# Tuning an antibody against a DUF5071 protein

The target is a DUF5071 domain-containing protein from Bacillales. The binding site spans several helices and loops, mixing aromatic side chains with patches of positive and negative charge.

Target sequence: MDHLREYLPKDKHDFESVAVLKGLEREKITELIPNLLEWLRDMNWPIAAEIARLLLRYPEEVIPHLWMVLRSGDEIWKYWCLEYLVGELPRIHFLVFKEELERIANQPTRGEELEEVHSAARRVLEFFGTN

The binder is an antibody variable fragment, which starts as: VH: DVQLQESGPSLVKPSQTLSLTCSVTGDSIKRLHLSWIRKFPGNRLEYMGFVGSEENTYYNPSLKSRISITRDTSKNQYYLDLNSVTTEDTATYYCANFRLNYWGQGTLVTVSA VL: DIVLTQSPATLSVTPGNSVSLSCRASQSIANDLHWYQQKSHESPRLLIKYTSNLLSGIPSRFSGSGSGTDFTLSINSVETEDFGMYFCQQDDTSLYTFGGGTKLEIK

The two are predicted to dock like this:
Amino acid sequence: MDHLREYLPKDKHDFESVAVLKGLEREKITELIPNLLEWLRDMNWPIAAEIARLLLRYPEEVIPHLWMVLRSGDEIWKYWCLEYLVGELPRIHFLVFKEELERIANQPTRGEELEEVHSAARRVLEFFGTN
Amino acid sequence: DVQLQESGPSLVKPSQTLSLTCSVTGDSIKRLHLSWIRKFPGNRLEYMGFVGSEENTYYNPSLKSRISITRDTSKNQYYLDLNSVTTEDTATYYCANFRLNYWGQGTLVTVSA
Amino acid sequence: DIVLTQSPATLSVTPGNSVSLSCRASQSIANDLHWYQQKSHESPRLLIKYTSNLLSGIPSRFSGSGSGTDFTLSINSVETEDFGMYFCQQDDTSLYTFGGGTKLEIK
């Protein structure tokens, strides 16, 4: 694990590290998924969108870690991951989240409502043609 | 659902500033990243840039000295300013979300003397 | 800039026949290639994300394939509503770029 951490971006402008990550073997990059998801805490960070697209190359492997975000209590992180990852998944993998998105859209927690996670969930459900 | 609608002048004179508004309606758009794209005569599409939810911007390097993308969250409006236009800036201008899955209807702007 | 080259520029087809549209990138963009349809006086409509992910509501006669630098949009048994412009778009880098388009028209 310590060897793999040297591949992680050093700061929000480290596009060079992102370029190296794009060339890594599947086995290495999938071990880094939890660390890479940290860059989606704020999609205003310059490298965040490229990291999100990188993660979408591994849609099945990202699913367990997306569940960790959904359970985290960080509503802003949930918002960004719904908009930029769950909403971009192949339909078969999006369906894994459908029931939880319906819960968020219709019965949000107070935090989810305040940070508008319910609105993101509704947009994702509408994009995939589900309610 | 998010709806986007462009508005502004259809005719602008060379050397002036082209100013467009994108009005956004629907559910919460507090964190919407908004992009501007234009389509030239001859069907070439060009990504112009975006503004993020913290007023951060990205601009196409080809436009960087002339473009400004801003927003007013109290009005749910986003703005494109393109300075010093020429006839080469004649295009249909679209606003879209960052994922490019919601587009406005587009507005044709002609730059002519 | 990543240049996307679409070919052919124009493709004439009789409805019922199948077609393939090409998009070639100037460097590898992995799977970060998306396909749009645009009909006259309409906004672009997203058909396919990430090379092969067909969006909900898009007819199954559309499919996408490829990787790296060479990408293909295929339409099996073209229908009359399919005529129009088709664009590829990449977002592998911060500067999104579009292909020059392929016009699909009736033969």

Every structure and outcome here comes from computer prediction rather than measurement. Numbering runs sequentially along each chain, not by an antibody scheme. Each variant is compared with the incumbent, the best design so far, and its swaps carry forward only if it wins.

## Variant 1

Heavy-chain Asn56 hydrogen-bonds to target Asn44, and light-chain Ser56 to the backbone of target Phe128. Is it beneficial to swap heavy-chain asparagine 56 to proline and light-chain serine 56 to threonine?

Result: No, it is predicted to be highly detrimental. No reliable complex emerges. Proline cannot make asparagine's hydrogen bonds, but either swap could be responsible.

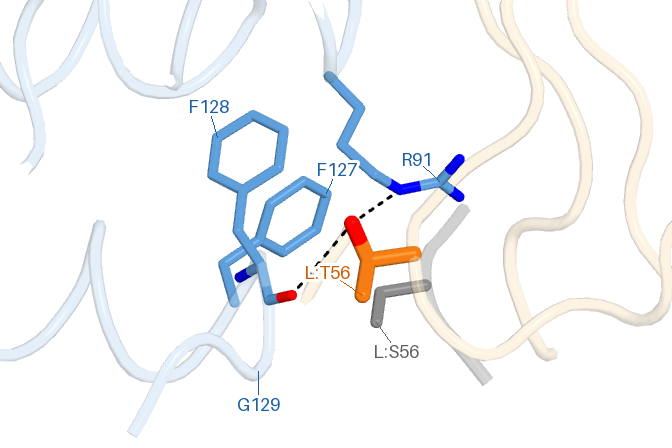
Light-chain serine 56 (gray) to threonine (orange), with target Arg91, Phe127 and Phe128 in blue. Dashes in these pictures mark polar contacts in a single prediction; the discussion ignores those that don't recur across predictions.

## Variant 2

Light-chain Asn53, Leu55 and Asp91 rest against target Pro90, Phe127 and Arg53, respectively. Should we expect a boost from swapping light-chain asparagine 53 to phenylalanine, leucine 55 to glutamate and aspartate 91 to tryptophan?

Result: No, expect binding to decline. All three keep their neighbors, but the tryptophan trades a backbone hydrogen bond with target Arg53 for a bond to Glu50. Its bulk may fit poorly, or the new glutamate may dislike its aromatic neighbor.

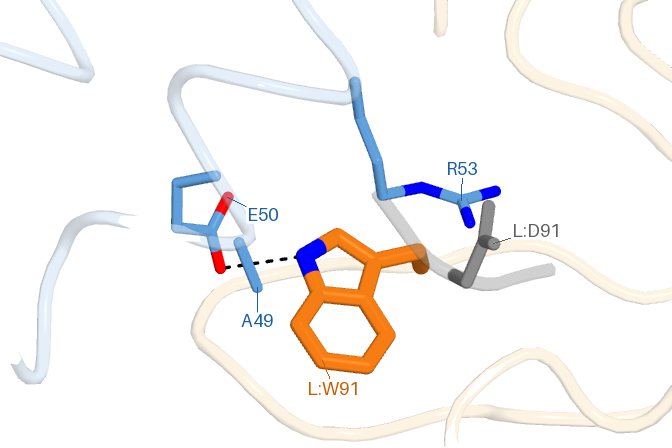
Light-chain aspartate 91 to tryptophan, near target Ala49, Glu50 and Arg53.

## Variant 3

Heavy-chain Arg99 forms a salt bridge with target Glu88 and hydrogen-bonds to the backbone of Glu83. Does swapping this arginine 99 to glutamate tighten or loosen binding?

Result: Greatly loosened, by the look of the prediction. The antibody can no longer be placed with confidence, probably because the two target glutamates repel the new negative charge.

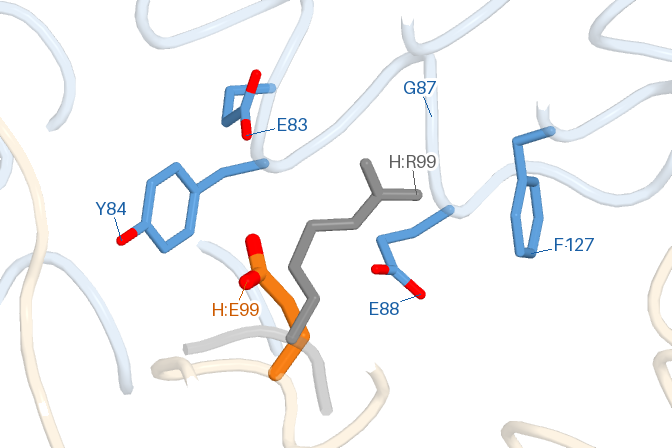
Heavy-chain arginine 99 to glutamate, near target Glu83, Tyr84 and Glu88.

## Variant 4

Light-chain Ser94 only grazes target Phe15, Glu50 and Arg53. How does swapping this serine 94 to glutamine affect binding strength?

Result: Predicted strength increases, making this the incumbent. The glutamine lies against target Phe15, and its backbone hydrogen-bonds to Glu50. The longer side chain seems to reach surface that serine leaves unused.

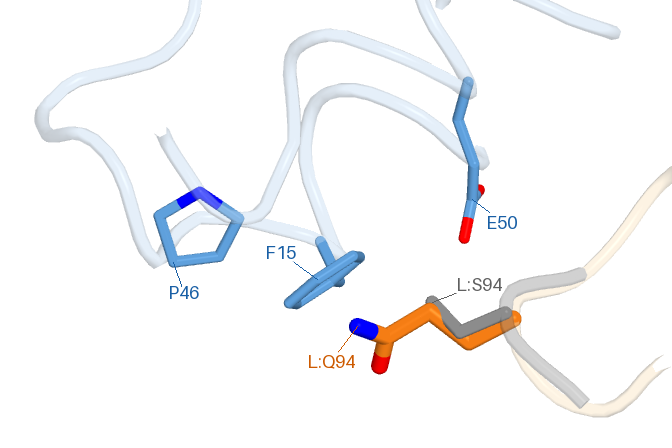
Light-chain serine 94 to glutamine, near target Phe15, Pro46 and Glu50.

## Variant 5

Heavy-chain Ser28 hydrogen-bonds to target Glu116. Heavy-chain Arg31 pairs with target Glu115, and heavy-chain Arg99 with target Glu83 and Glu88. Does engagement benefit from swapping heavy-chain serine 28 to asparagine, arginine 31 to phenylalanine and arginine 99 to lysine?

Result: No, predicted engagement suffers badly, leaving no trustworthy structure. Phenylalanine cannot form a salt bridge with target Glu115, a plausible cause, though the other swaps may contribute.

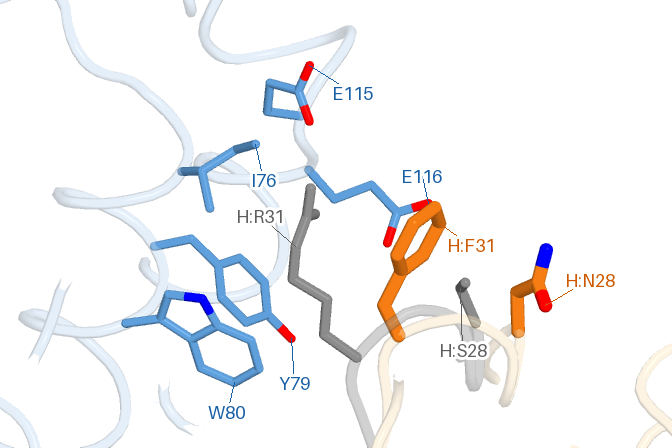
Heavy-chain arginine 31 to phenylalanine and serine 28 to asparagine, overlaid on the incumbent's pose near target Tyr79, Trp80, Glu115 and Glu116.

## Variant 6

Heavy-chain Asp27 pairs with target Arg123, heavy-chain Ser53 hydrogen-bonds to target Asn44, and light-chain Asp91 pairs with target Arg53. Should binding improve on swapping heavy-chain aspartate 27 to glycine, heavy-chain serine 53 to arginine and light-chain aspartate 91 to asparagine?

Result: No, expect a steep decline. With the binding arrangement now uncertain, explanations are tentative: arginine may crowd target Asn44, or glycine may make its loop too flexible.

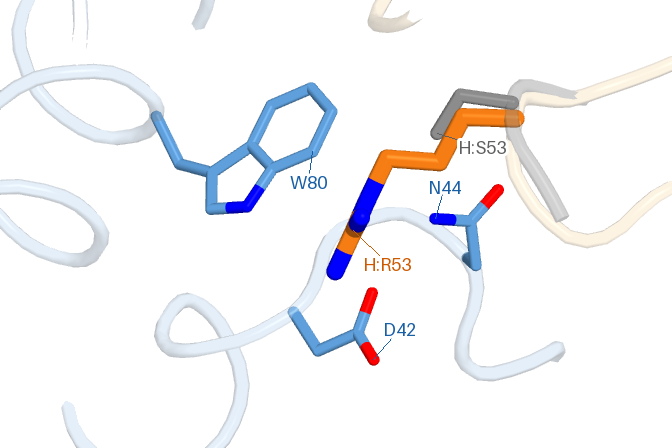
Heavy-chain serine 53 to arginine, overlaid on the incumbent's pose near target Asp42, Asn44 and Trp80.

## Variant 7

Besides pairing with target Glu115, heavy-chain Arg31 lies against target Tyr79 and Trp80. Heavy-chain Asn56 bonds to the backbone of target Asn44. Is binding tighter or looser after swapping heavy-chain arginine 31 to isoleucine and asparagine 56 to histidine?

Result: Much looser, as modelled, with no dependable complex. Isoleucine might suit the aromatic rings but offers the glutamate nothing, and histidine may also fit poorly.

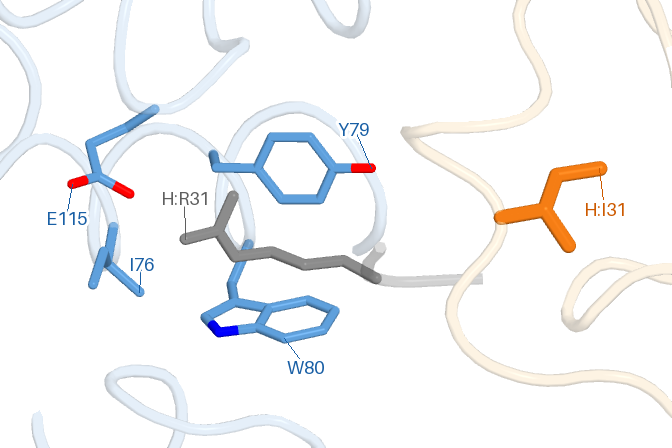
Heavy-chain arginine 31 to isoleucine, overlaid on the incumbent's pose near target Tyr79, Trp80 and Glu115.

## Variant 8

Light-chain Ser56 nestles against target Phe128 and hydrogen-bonds to its backbone. What does swapping this serine 56 to phenylalanine do to binding strength?

Result: Computed strength falls sharply, and the antibody's placement becomes unclear. An aromatic neighbor does not guarantee room for another ring: this spot probably needs a small side chain that can bond to the backbone.

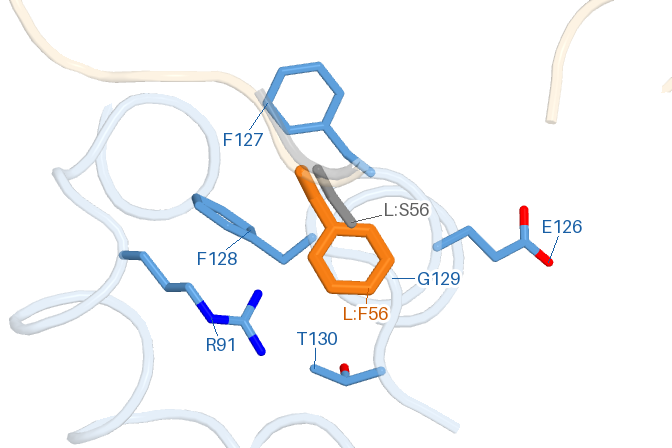
Light-chain serine 56 to phenylalanine, overlaid on the incumbent's pose near target Arg91, Phe127 and Phe128.

## Variant 9

Heavy-chain Arg31 pairs with target Glu115, light-chain Tyr50 contacts target Leu56 and Glu88, and light-chain Tyr96 brushes target Arg53. Is it helpful to swap heavy-chain arginine 31 to aspartate, light-chain tyrosine 50 to leucine and light-chain tyrosine 96 to methionine?

Result: No, it is predicted to be very harmful, yielding no convincing complex. Aspartate would likely repel target Glu115, although losing the tyrosines could matter too.

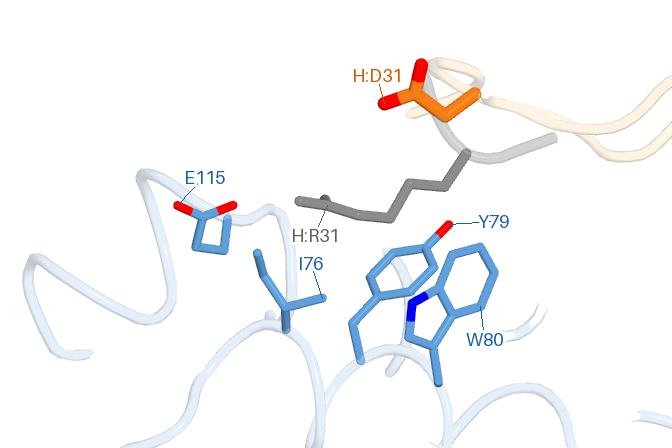
Heavy-chain arginine 31 to aspartate, overlaid on the incumbent's pose near target Tyr79, Trp80 and Glu115.

## Variant 10

Heavy-chain Ser53 bonds to target Asn44, heavy-chain Phe98 sits against target Ala49 and Tyr84, and light-chain Tyr96 skims target Arg53. Is a boost likely from swapping heavy-chain serine 53 to tyrosine, heavy-chain phenylalanine 98 to leucine and light-chain tyrosine 96 to tryptophan?

Result: No, expect a large drop in binding. The structure is too uncertain to interpret, but the enlarged side chains may crowd the interface.

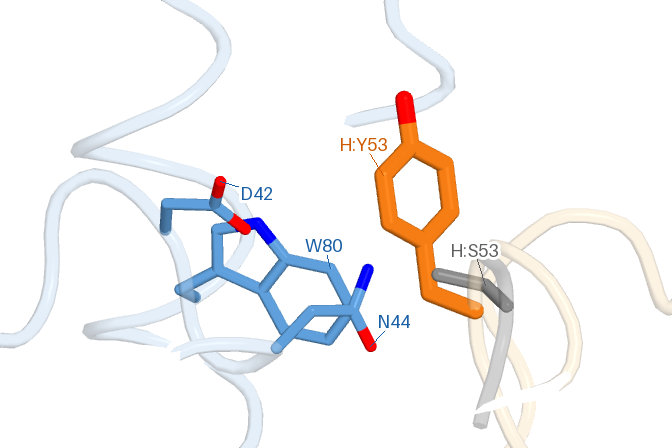
Heavy-chain serine 53 to tyrosine, near target Asp42, Asn44 and Trp80.

## Variant 11

Light-chain Asp92 forms salt bridges with target Lys22 and Arg57. Does swapping this aspartate 92 to glutamine tighten or loosen the grip?

Result: The predicted grip loosens greatly, and no clear binding mode remains. Glutamine is longer and neutral, suggesting that this positive patch wants a compact, negative partner.

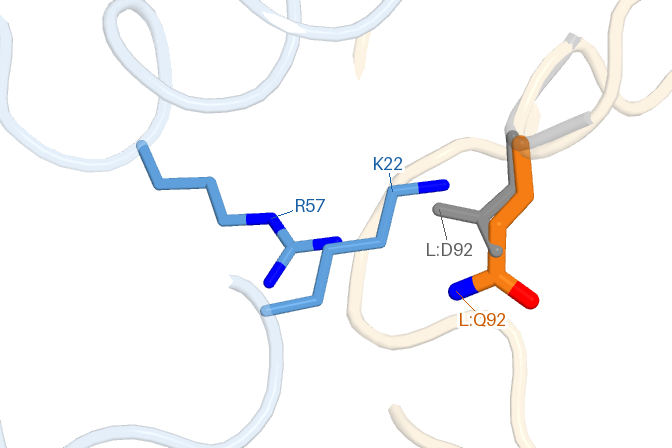
Light-chain aspartate 92 to glutamine, overlaid on the incumbent's pose near target Lys22 and Arg57.

## Variant 12

Heavy-chain Ser53 bonds to target Asn44, heavy-chain Phe98 contacts target Ala49 and Tyr84, and light-chain Asp32 pairs with target Arg57. What is the impact of swapping heavy-chain serine 53 to asparagine, heavy-chain phenylalanine 98 to glutamine and light-chain aspartate 32 to glutamate?

Result: Predicted binding strengthens, and all three swaps join the incumbent. The asparagine rests against target Asn44, the glutamine hydrogen-bonds to target Tyr84, and the glutamate bridges both target Arg53 and Arg57. Elsewhere, heavy-chain Glu55 gains a salt bridge with target Lys12. The longer acid's reach plausibly helps, but no single swap can claim the gain.

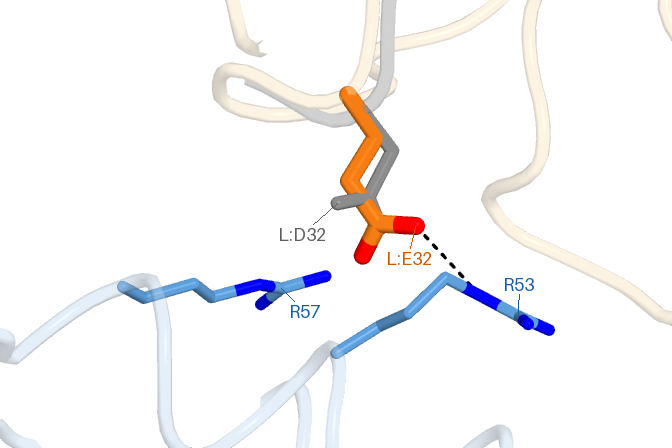
Light-chain aspartate 32 to glutamate, near target Arg53 and Arg57.

## Variant 13

Heavy-chain Arg99 pairs with target Glu83 and Glu88, while light-chain Asp91 holds target Arg53 through packing and a backbone hydrogen bond. Can swapping heavy-chain arginine 99 to glutamine and light-chain aspartate 91 to threonine be considered beneficial?

Result: Yes, a benefit is predicted, and this becomes the incumbent. Glutamine gives up the salt bridges but still bonds to the backbone of target Glu83 and lies against Tyr84 and Glu88. Threonine preserves the aspartate's contacts, and heavy-chain Asn101 gains a hydrogen bond to target Glu88. Reach and hydrogen bonding may matter more than positive charge at heavy-chain position 99.

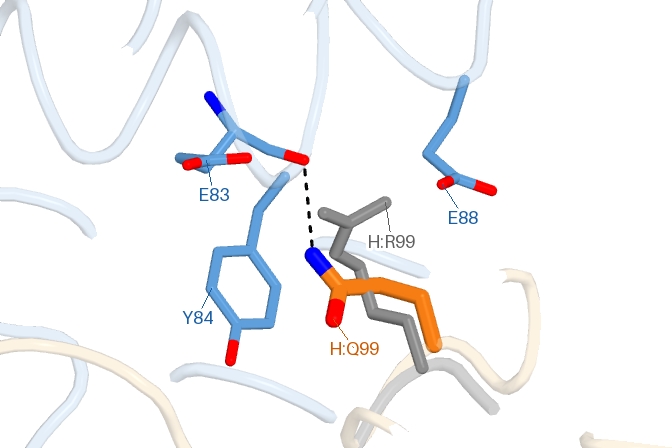
Heavy-chain arginine 99 to glutamine, near target Glu83, Tyr84 and Glu88.

## Variant 14

Heavy-chain Lys30 touches target Glu116, light-chain Glu32 bridges target Arg53 and Arg57, and light-chain Tyr96 now bonds to target Arg53. Does binding tighten or loosen on swapping heavy-chain lysine 30 to threonine, light-chain glutamate 32 to isoleucine and light-chain tyrosine 96 to histidine?

Result: Modelled binding loosens greatly. Histidine keeps the hydrogen bond, but threonine finds no consistent partner and isoleucine hardly reaches either arginine. The lost salt bridges are a likely contributor.

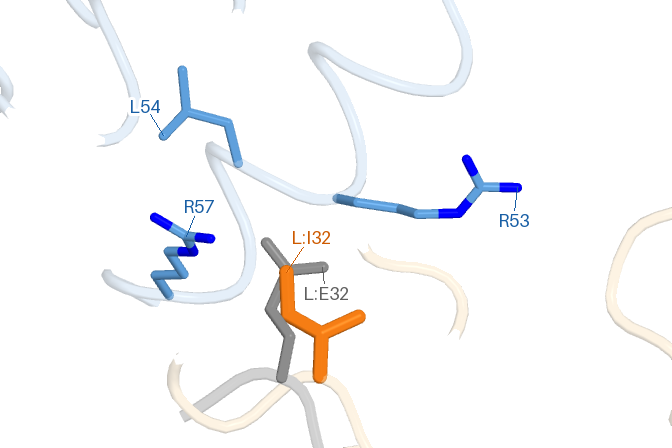
Light-chain glutamate 32 to isoleucine, near target Arg53, Leu54 and Arg57.

## Variant 15

Light-chain Ala30 and Asn31 touch target Arg57, and light-chain Thr91 holds target Arg53. How does binding respond to swapping light-chain alanine 30 to glutamine, asparagine 31 to glutamate and threonine 91 to methionine?

Result: Predicted strength decreases. Glutamine and methionine retain the old contacts, while the new glutamate makes no lasting one. Light-chain Glu32, Gln94 and Tyr96 each lose some packing, so the larger side chains may be unsettling their neighbors.

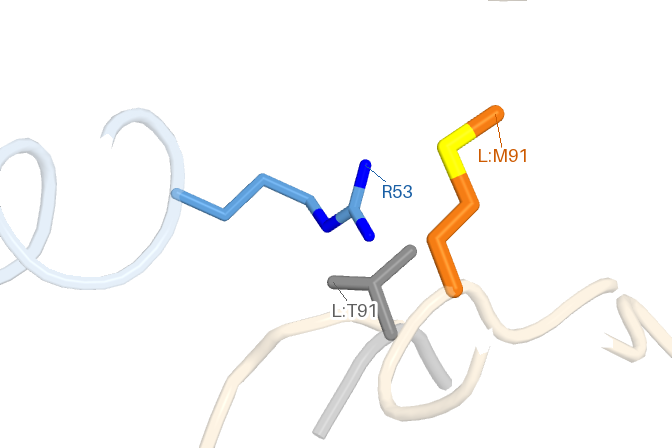
Light-chain threonine 91 to methionine, beside target Arg53.

## Variant 16

Heavy-chain Ser28 bonds to target Glu116, heavy-chain Gln99 bonds to the backbone of target Glu83, and light-chain Asn31 touches target Arg57. Is there a benefit in swapping heavy-chain serine 28 to aspartate, heavy-chain glutamine 99 to threonine and light-chain asparagine 31 to tyrosine?

Result: No, the computed effect is strongly detrimental. Aspartate puts a negative charge beside target Glu116, the shorter threonine loses the backbone bond, and tyrosine makes no stable contact. Nearby packing against target Arg57 also slips. Each change could share the blame.

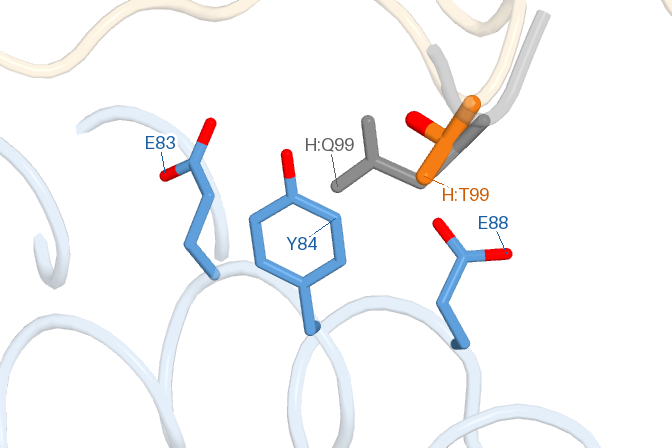
Heavy-chain glutamine 99 to threonine, near target Glu83, Tyr84 and Glu88.

## What this target wants

Variant 13 is the best design overall, predicted to bind far better than the start. Its heavy-chain swaps are serine 53 to asparagine, phenylalanine 98 to glutamine and arginine 99 to glutamine. Its light-chain swaps are aspartate 32 to glutamate, aspartate 91 to threonine and serine 94 to glutamine.

Final sequence: VH: DVQLQESGPSLVKPSQTLSLTCSVTGDSIKRLHLSWIRKFPGNRLEYMGFVGNEENTYYNPSLKSRISITRDTSKNQYYLDLNSVTTEDTATYYCANQQLNYWGQGTLVTVSA VL: DIVLTQSPATLSVTPGNSVSLSCRASQSIANELHWYQQKSHESPRLLIKYTSNLLSGIPSRFSGSGSGTDFTLSINSVETEDFGMYFCQQTDTQLYTFGGGTKLEIK

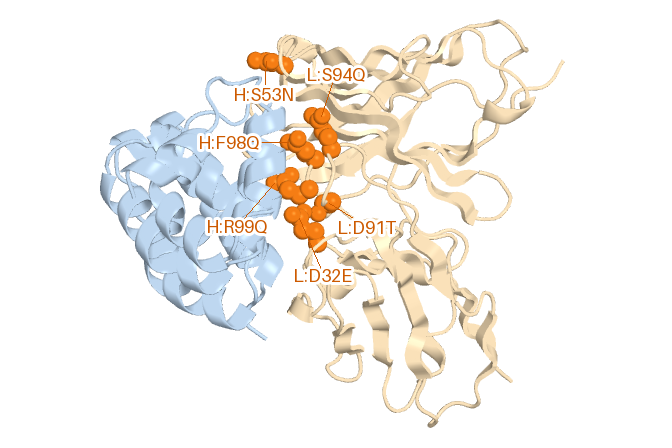
The whole final complex, with the target pale blue, the binder pale orange and side chains that differ from the start as orange spheres.

The predictions favor acids facing target Arg53 and Arg57, supplied by light-chain Glu32 and Asp92. Nearby, they favor a compact light-chain Thr91 and a light-chain Gln94 long enough to reach target Phe15. Beside target Phe128, they prefer the small, hydrogen-bonding light-chain Ser56.

The favored designs also keep heavy-chain Arg31, which serves both target Glu115 and the rings of Tyr79 and Trp80. Modest polar side chains surround target Asn44: heavy-chain Asn53, Asn56 and the never-varied His33. Heavy-chain Gln98 and Gln99 offer neutral hydrogen bonds to target Tyr84 and the backbone of Glu83.

The clearest predicted warnings come from single swaps: avoid glutamate at heavy-chain 99, a bulky ring at light-chain 56 and loss of the acid at light-chain 92. Combined swaps argue more tentatively against replacing heavy-chain Arg31, putting an acid at heavy-chain 28, removing the charge at light-chain 32, or using large side chains at heavy-chain 53 and light-chain 91.